A phenylalanine sits at the heart of this site on the NMCC_0638 family (lipo)protein of Cardiobacterium hominis, in a hydrophobic patch bordered by charged side chains. The starting binder is a 64-residue, three-helix miniprotein.

Target sequence: MRKTLLPLLAILIGHNALAAHDADKQAEDFTNLYTNTCIEHLADLDQLREKLKDLQTLPADKAALFLAKEKGTAWIVPHPQGPFIIALMDNKDFCAVFAHRADAAQVEKQYLDAMNRAPKEFTVVKSEDETETVDGSESHKLSYQWQLPDNPRKPTFILTTSTDPKAGLQAYIIIATVTDEE

Starting binder: MIESFEELEEAVEEAIERAYEESGDEELYERLIDLLFRLIISGPGFRQYRRFLRRLRRRRRRRR

The predicted pose of the binder on its target:
Amino acid sequence: MRKTLLPLLAILIGHNALAAHDADKQAEDFTNLYTNTCIEHLADLDQLREKLKDLQTLPADKAALFLAKEKGTAWIVPHPQGPFIIALMDNKDFCAVFAHRADAAQVEKQYLDAMNRAPKEFTVVKSEDETETVDGSESHKLSYQWQLPDNPRKPTFILTTSTDPKAGLQAYIIIATVTDEE
Amino acid sequence: MIESFEELEEAVEEAIERAYEESGDEELYERLIDLLFRLIISGPGFRQYRRFLRRLRRRRRRRR
Repeated sequence: MRKTLLPLLAILIGHNALAAHDADKQAEDFTNLYTNTCIEHLADLDQLREKLKDLQTLPADKAALFLAKEKGTAWIVPHPQGPFIIALMDNKDFCAVFAHRADAAQVEKQYLDAMNRAPKEFTVVKSEDETETVDGSESHKLSYQWQLPDNPRKPTFILTTSTDPKAGLQAYIIIATVTDEE
Repeated sequence: MIESFEELEEAVEEAIERAYEESGDEELYERLIDLLFRLIISGPGFRQYRRFLRRLRRRRRRRR
């Protein structure tokens, strides 16, 4: 009885553990990065700037490409399979994380899990789910908001993924506060 | 010997991983990172990101 149950549980656990060994480390580290930077410090991005101060920054001309005309900083986060980029705008509730390569399906699954772990007082609302093609390259955009009653300020989390290895960015997330227009 | 974009990217990624794992050769790592940066900004994914930024900026200007 006990020995029969133990072999069955071991087989099921071992099978699931072997399947989990195919997990994309880049996707996992991308998700951990934006969670532990952008999300954790969204209410006080100056704390995040202090946390990032010792990382290499992009030179101003390269950082401007990620910031367009906004003032801000972009950092390089080392990784064995290619670095991530973090971009913050000065005086804006804007935080973005970029990955050159990451498994799109795993990034999306982990993003959905992260969105549903909002603090309990928030309502989690899906606000976008679109496919877009640029120069023959397809991407998928998912957007979620965390909403409080009677608060027009809504943290918004916009994930874009691509399965196209030629995309240059297979994953990036933009985390910003959107304010309702009145 | 690099006959496709995928082969170029794989070669660059393998070289980055090797430089990261085998050395404190920061100069080689920095050069490989710069090459990877150029691949990022030339791709359609970055163009899509820039289009989004332009839309966001226009919304703010309209409100003023």

All structures here are predicted, and each outcome rests on a computed interface score that no experiment has checked. Substituted residues always belong to the binder, and the partners they touch belong to the target.

Q: What does Glu6Arg + Leu39Tyr + Arg57Lys do? Glu6 rests against Pro165 and Lys166, Leu39 grazes His100 and Gly168, and Arg57 forms a salt bridge with Glu70.

A: Predicted affinity is lower, so the start remains the working design. No reliable pose emerges, although an arginine beside target Lys166 could cause repulsion.

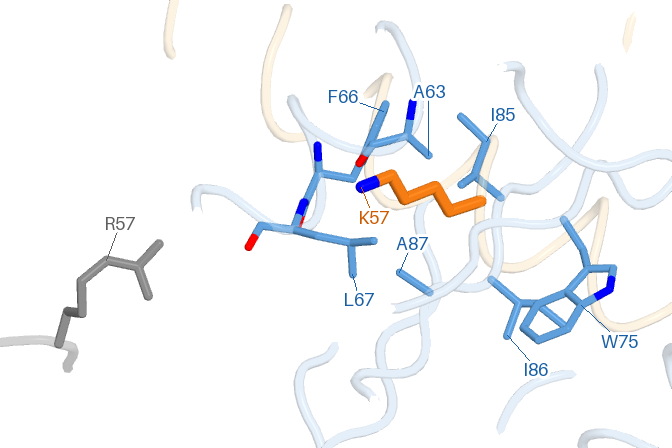
Arg57Lys is overlaid on the earlier pose with target Phe66, Leu67 and Trp75 (old side chain gray, new orange, target blue). Dashes in these pictures mark polar contacts in a single prediction; a bond that most other predictions lack is treated as absent in the text.

Q: How does Leu36Tyr + Pro44Tyr fare? Leu36 touches Pro83 and His100, while Pro44 begins the third helix against Val134, Ser137 and Ala167.

A: It is inferior by the score and is dropped. Its placement is uncertain; one or both bulky rings may lack room.

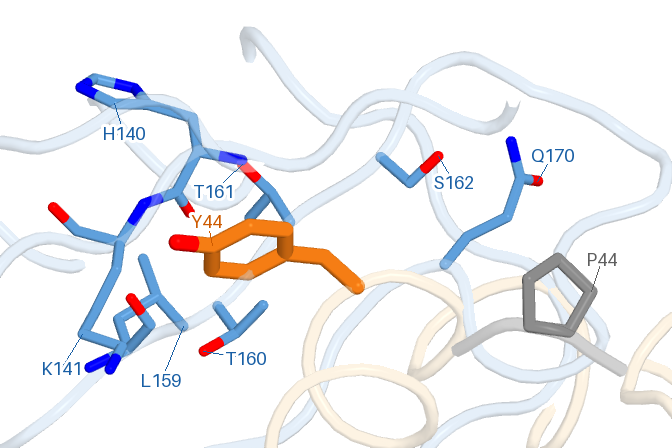
Pro44Tyr is overlaid on the earlier pose with target His140, Lys141 and Thr160.

Q: What about Tyr20Gln + Glu30Gln + Gly43Ser? Tyr20 lies on Pro78 and Pro80, Glu30 hydrogen-bonds to Gln56, and Gly43, in a loop, skims Lys166 and Ala167.

A: Predicted affinity is higher, and this becomes the working design. Gln20 only brushes Pro78, and Gln30 keeps the bond to Gln56. Ser43 meets Gly168 and hydrogen-bonds to the Ala167 backbone, plausibly anchoring the loop.

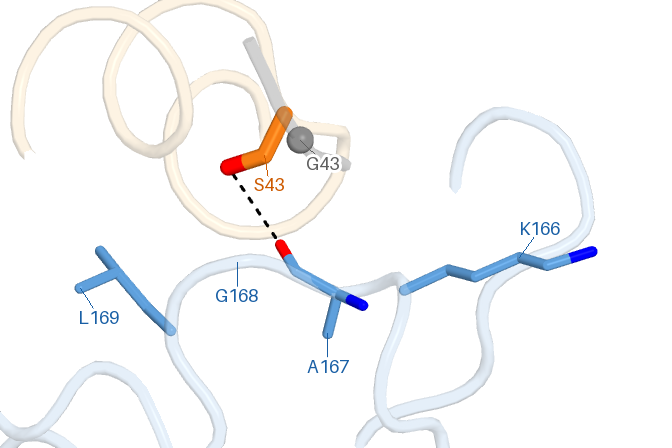
Gly43Ser is shown with target Lys166, Ala167 and Gly168.

Q: What follows from Glu17Ser + Phe46Val + Arg57Ala? Glu17 touches Pro80, Phe46 nestles among Leu65, Phe66 and Leu169, and Arg57 pairs with Glu70.

A: The variant is far inferior by the score and is discarded. It has no dependable pose, but the shorter side chains probably sacrifice both hydrophobic packing and a salt bridge.

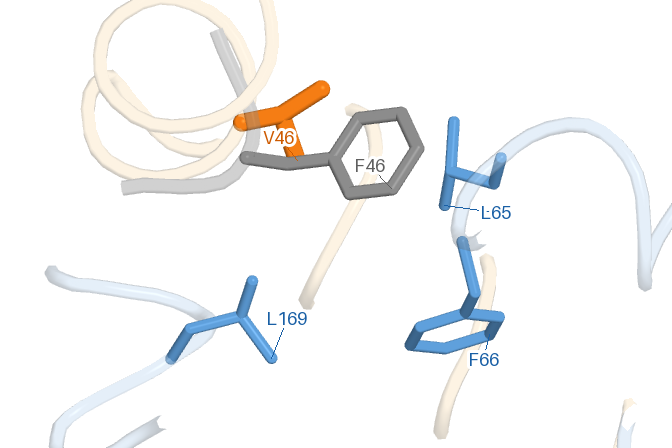
Phe46Val is shown with target Leu65, Phe66 and Leu169.

Q: What if Gln20Tyr + Gln30Glu restores two starting residues? Gln20 is in light contact with Pro78, and Gln30 bonds to Gln56.

A: Predicted affinity is about the same, so the glutamines stay. Tyr20 regains Pro78 and Pro80, while Glu30 hardly reaches Gln56. This variant differs from the start only by Gly43Ser, which points to the serine as the source of the earlier gain.

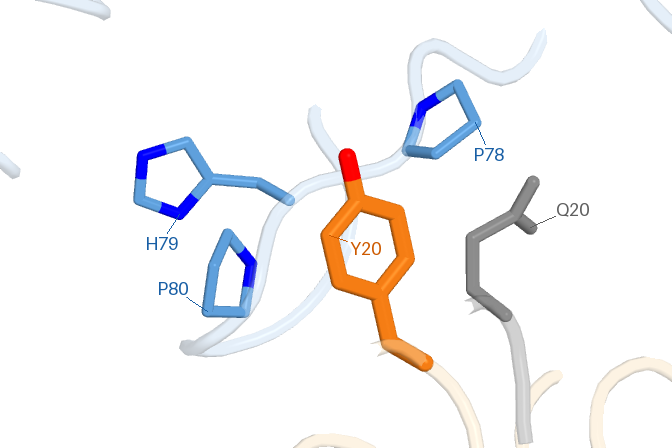
Gln20Tyr appears beside target Pro78, His79 and Pro80.

Q: How does Glu9Gln + Phe46Ile + Arg47Asn compare? Glu9 touches His100 and pairs with Arg101, Phe46 covers Leu65, Phe66 and Leu169, and Arg47 pairs with Asp135.

A: Predicted affinity is lower, and the working design stands. No trustworthy pose is found. Neutralizing two salt-bridge partners and replacing a flat ring with a branched chain could each contribute.

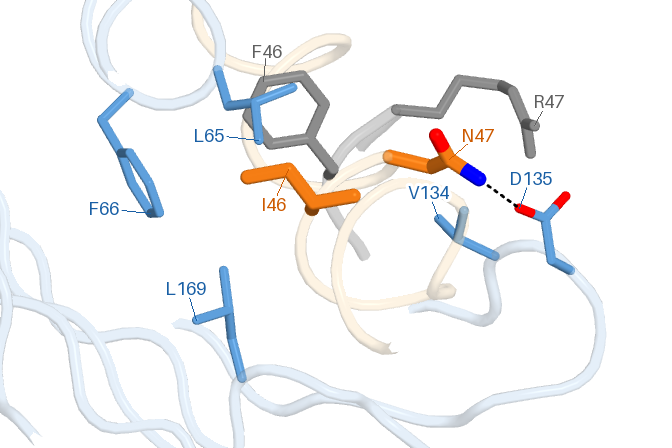
Phe46Ile and Arg47Asn appear with target Leu65, Phe66 and Asp135.

Q: What comes of Ile33Tyr + Phe52Thr? Ile33 contacts Pro83 from the second helix, and Phe52 leans on Lys141, Ile158 and Ile174 from the third.

A: Superior by the score, the pair is carried forward. Tyr33 spans Ile76 and Pro83, while Thr52 retains Ile174 and hydrogen-bonds to Lys141. Binder Arg59 also reaches Val178. Broader packing at 33 or a polar partner for the lysine may explain the gain.

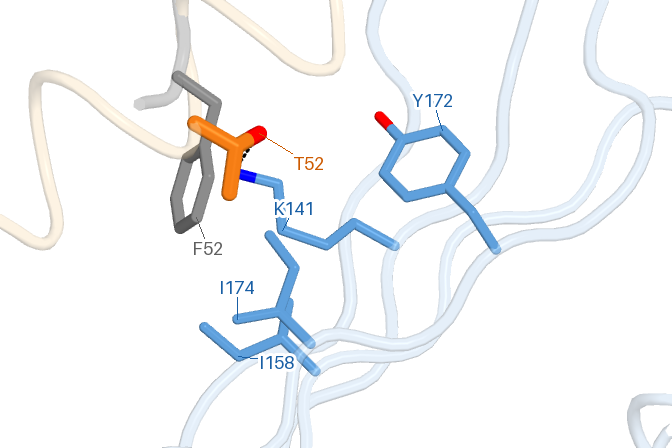
Phe52Thr is drawn with target Lys141, Ile158 and Ile174.

Q: And Gln48Met + Tyr49Phe + Leu56Phe? Gln48 hydrogen-bonds to Glu132, and Leu56 touches Phe94. Tyr49 bonds to the Phe66 backbone amid Phe98, Tyr172 and Ile174.

A: This variant is inferior by the score and is set aside. Phe49 keeps the ring contacts, Met48 adds Ser139, and Phe56 moves to Ile158, Ala176 and Val178. The side-chain hydrogen bonds at 48 and 49 vanish, and the new packing apparently does not compensate.

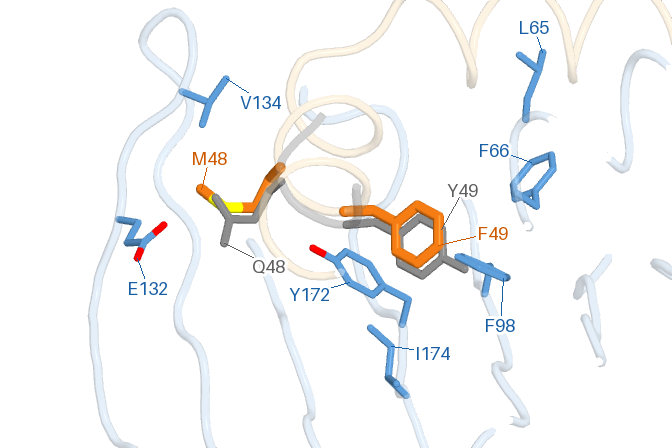
Tyr49Phe and Gln48Met are drawn with target Phe66, Glu132 and Tyr172.

Q: What is the effect of Arg47Ser + Leu56Val? Arg47 makes a salt bridge to Asp135, and Leu56 rests on Phe94.

A: Predicted affinity is lower, so neither is kept. Ser47 only grazes Val134 and Asp135, Val56 scarcely meets Ile158, and binder Arg59 loses Val178. Both replacements seem too short to do their predecessors' jobs.

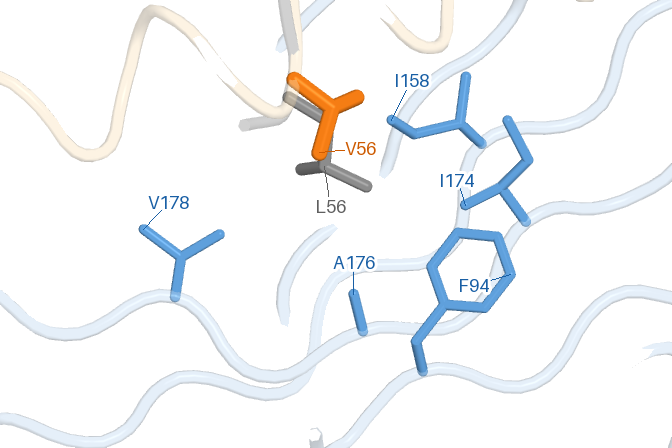
Leu56Val is shown with target Phe94, Ile158 and Val178.

Q: Where does Glu13Asp + Glu17Arg + Leu53Gly lead? Glu13 bonds to His100 and pairs with Arg101, Glu17 skims Pro80 and Gln81, and Leu53 lies against Met89 and Phe94.

A: Predicted affinity is much lower, and the variant is dropped. It cannot be placed reliably. Glycine removes a hydrophobic side chain and may loosen the third helix, while aspartate may fall short of target Arg101.

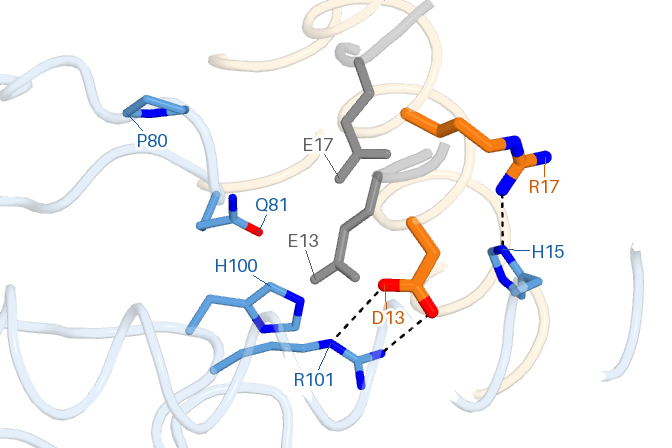
Glu13Asp and Glu17Arg appear with target Pro80, His100 and Arg101.

Q: What happens with Phe37Pro + Arg61Leu? Phe37, in the second helix, touches Leu58 and Lys62. Arg61, in the tail, has no lasting partner.

A: The variant is superior by the score and becomes the working design. Pro37 meets Leu58 and Ile85, and Leu61 settles against Met89, Lys92 and Phe94. The pose shifts: binder Ile16 and Leu32 gain contacts along target Gln81 to Pro83, while binder Asp34 loses its salt bridge to Lys62. Proline usually strains a helix, so the tail's new hydrophobic anchor may be responsible, but the shift could also help.

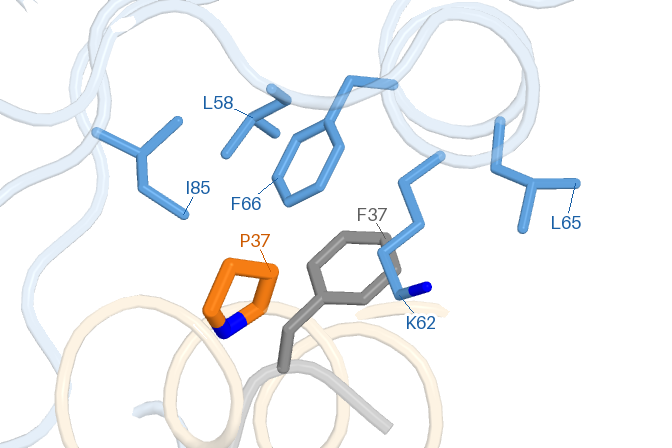
Phe37Pro is shown with target Leu58, Lys62 and Ile85.

Q: How does Leu36Tyr + Ile40Leu + Arg62Gly turn out? Leu36 touches Pro83 and His100, and Ile40 touches Phe66 and Leu169. Arg62 makes backbone hydrogen bonds with Asp93 and Thr177 and lies near Arg153.

A: Predicted affinity is higher, and all three are adopted. Tyr36 bonds to the backbones of Pro83 and His100, and Leu40 adds Ile85 and His100. Gly62 preserves the backbone bonds while presumably relieving repulsion from Arg153. Leu36Tyr also appeared in an inferior variant, so either Pro44Tyr caused that loss or the tyrosine needs these altered surroundings.

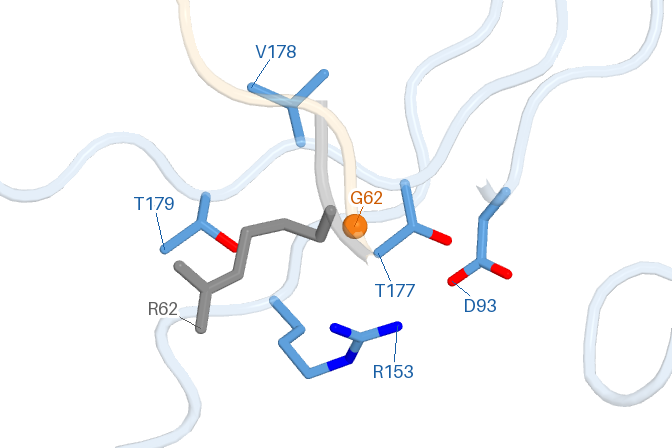
Arg62Gly is drawn with target Asp93, Arg153 and Thr177.

Q: What does Leu40Met + Ser43Glu + Leu61Gln bring? Leu40 contacts Phe66, Ile85, His100 and Leu169, Ser43 bonds to Ala167, and Leu61 covers Met89, Lys92 and Phe94.

A: Far inferior by the score, it is not retained. The pose is unresolved, but losing the serine hydroxyl and making the tail anchor polar are plausible costs.

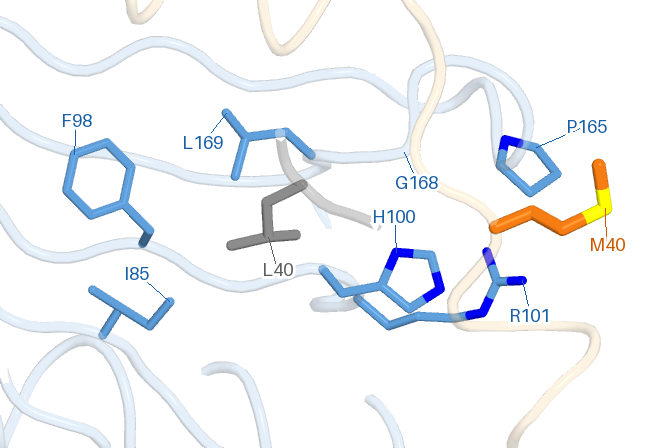
Leu40Met is overlaid on the earlier pose with target Ile85, His100 and Leu169.

Q: What of Tyr33Phe + Phe46His + Arg55Ala? Tyr33 lies on Ile76 and Pro83, Phe46 lies on Leu65 and Phe66, and Arg55 is close to the likewise positive Lys141.

A: Predicted affinity is far lower, leaving the working design unchanged. Phe33 trades Pro83 for Gln56, and Ala55 has no steady partner. His46 bonds to the Leu65 backbone but gives up its packing. The lost hydrophobic contacts probably outweigh any relief of charge repulsion.

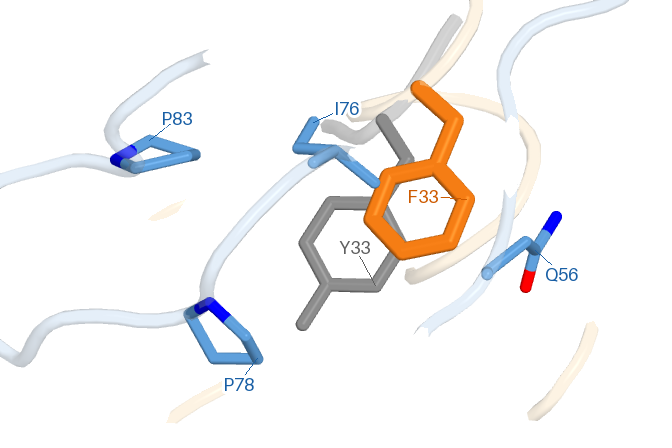
Tyr33Phe appears with target Gln56, Ile76 and Pro83.

Q: How does Phe5Leu + Leu40Phe + Arg57Tyr perform? Phe5 touches Lys166 and Gly168, Leu40 sits among Phe66, Ile85, His100 and Leu169, and Arg57 pairs with Glu70.

A: It is greatly inferior by the score and is left behind. Leu5 moves to His100, and Tyr57 replaces the salt bridge with a hydrogen bond. Phe40 touches more of the target, yet binder Glu13, Gln30 and Tyr36 each lose a hydrogen bond, suggesting that the larger ring displaces its neighbors.

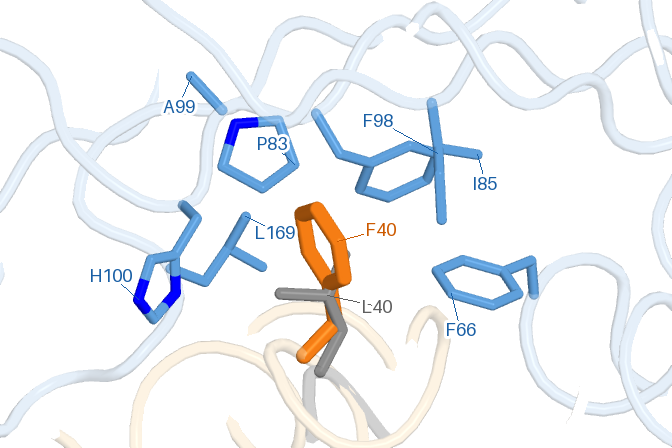
Leu40Phe is shown with target Phe66, Ile85, Phe98 and His100.

The best design overall, far superior to the start by the score, carries Tyr20Gln + Glu30Gln + Ile33Tyr + Leu36Tyr + Phe37Pro + Ile40Leu + Gly43Ser + Phe52Thr + Arg61Leu + Arg62Gly.

Final binder: MIESFEELEEAVEEAIERAQEESGDEELYQRLYDLYPRLLISSPGFRQYRRTLRRLRRRRLGRR

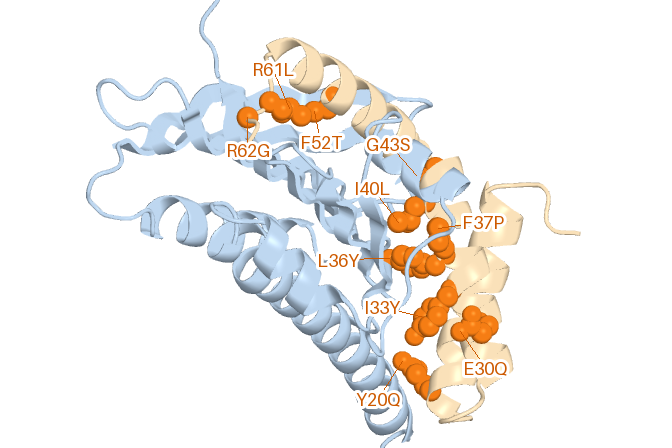
The final complex shows the target in pale blue and the binder in pale orange, with substituted side chains as orange spheres.

The predictions favor a binder that surrounds target Phe66 with Leu40, Phe46 and Tyr49, and covers target Phe94 with leucines at 53, 56 and 61. They favor hydroxyls that reach the target backbone from Tyr36, Ser43 and Tyr49, with Tyr33 lying across target Ile76 and Pro83. At the rim, charges are matched: binder Glu9 and Glu13 face Arg101, Arg47 faces Asp135, and Arg57 faces Glu70. Small residues suffice at binder positions 52 and 62.

They disfavor replacing binder Phe46, putting methionine or phenylalanine at 40, shortening the leucine anchors or making them polar, and giving up those rim charge pairs. Apart from Ser43, these preferences are inferred from substitutions made in groups, so the share of any single position remains uncertain.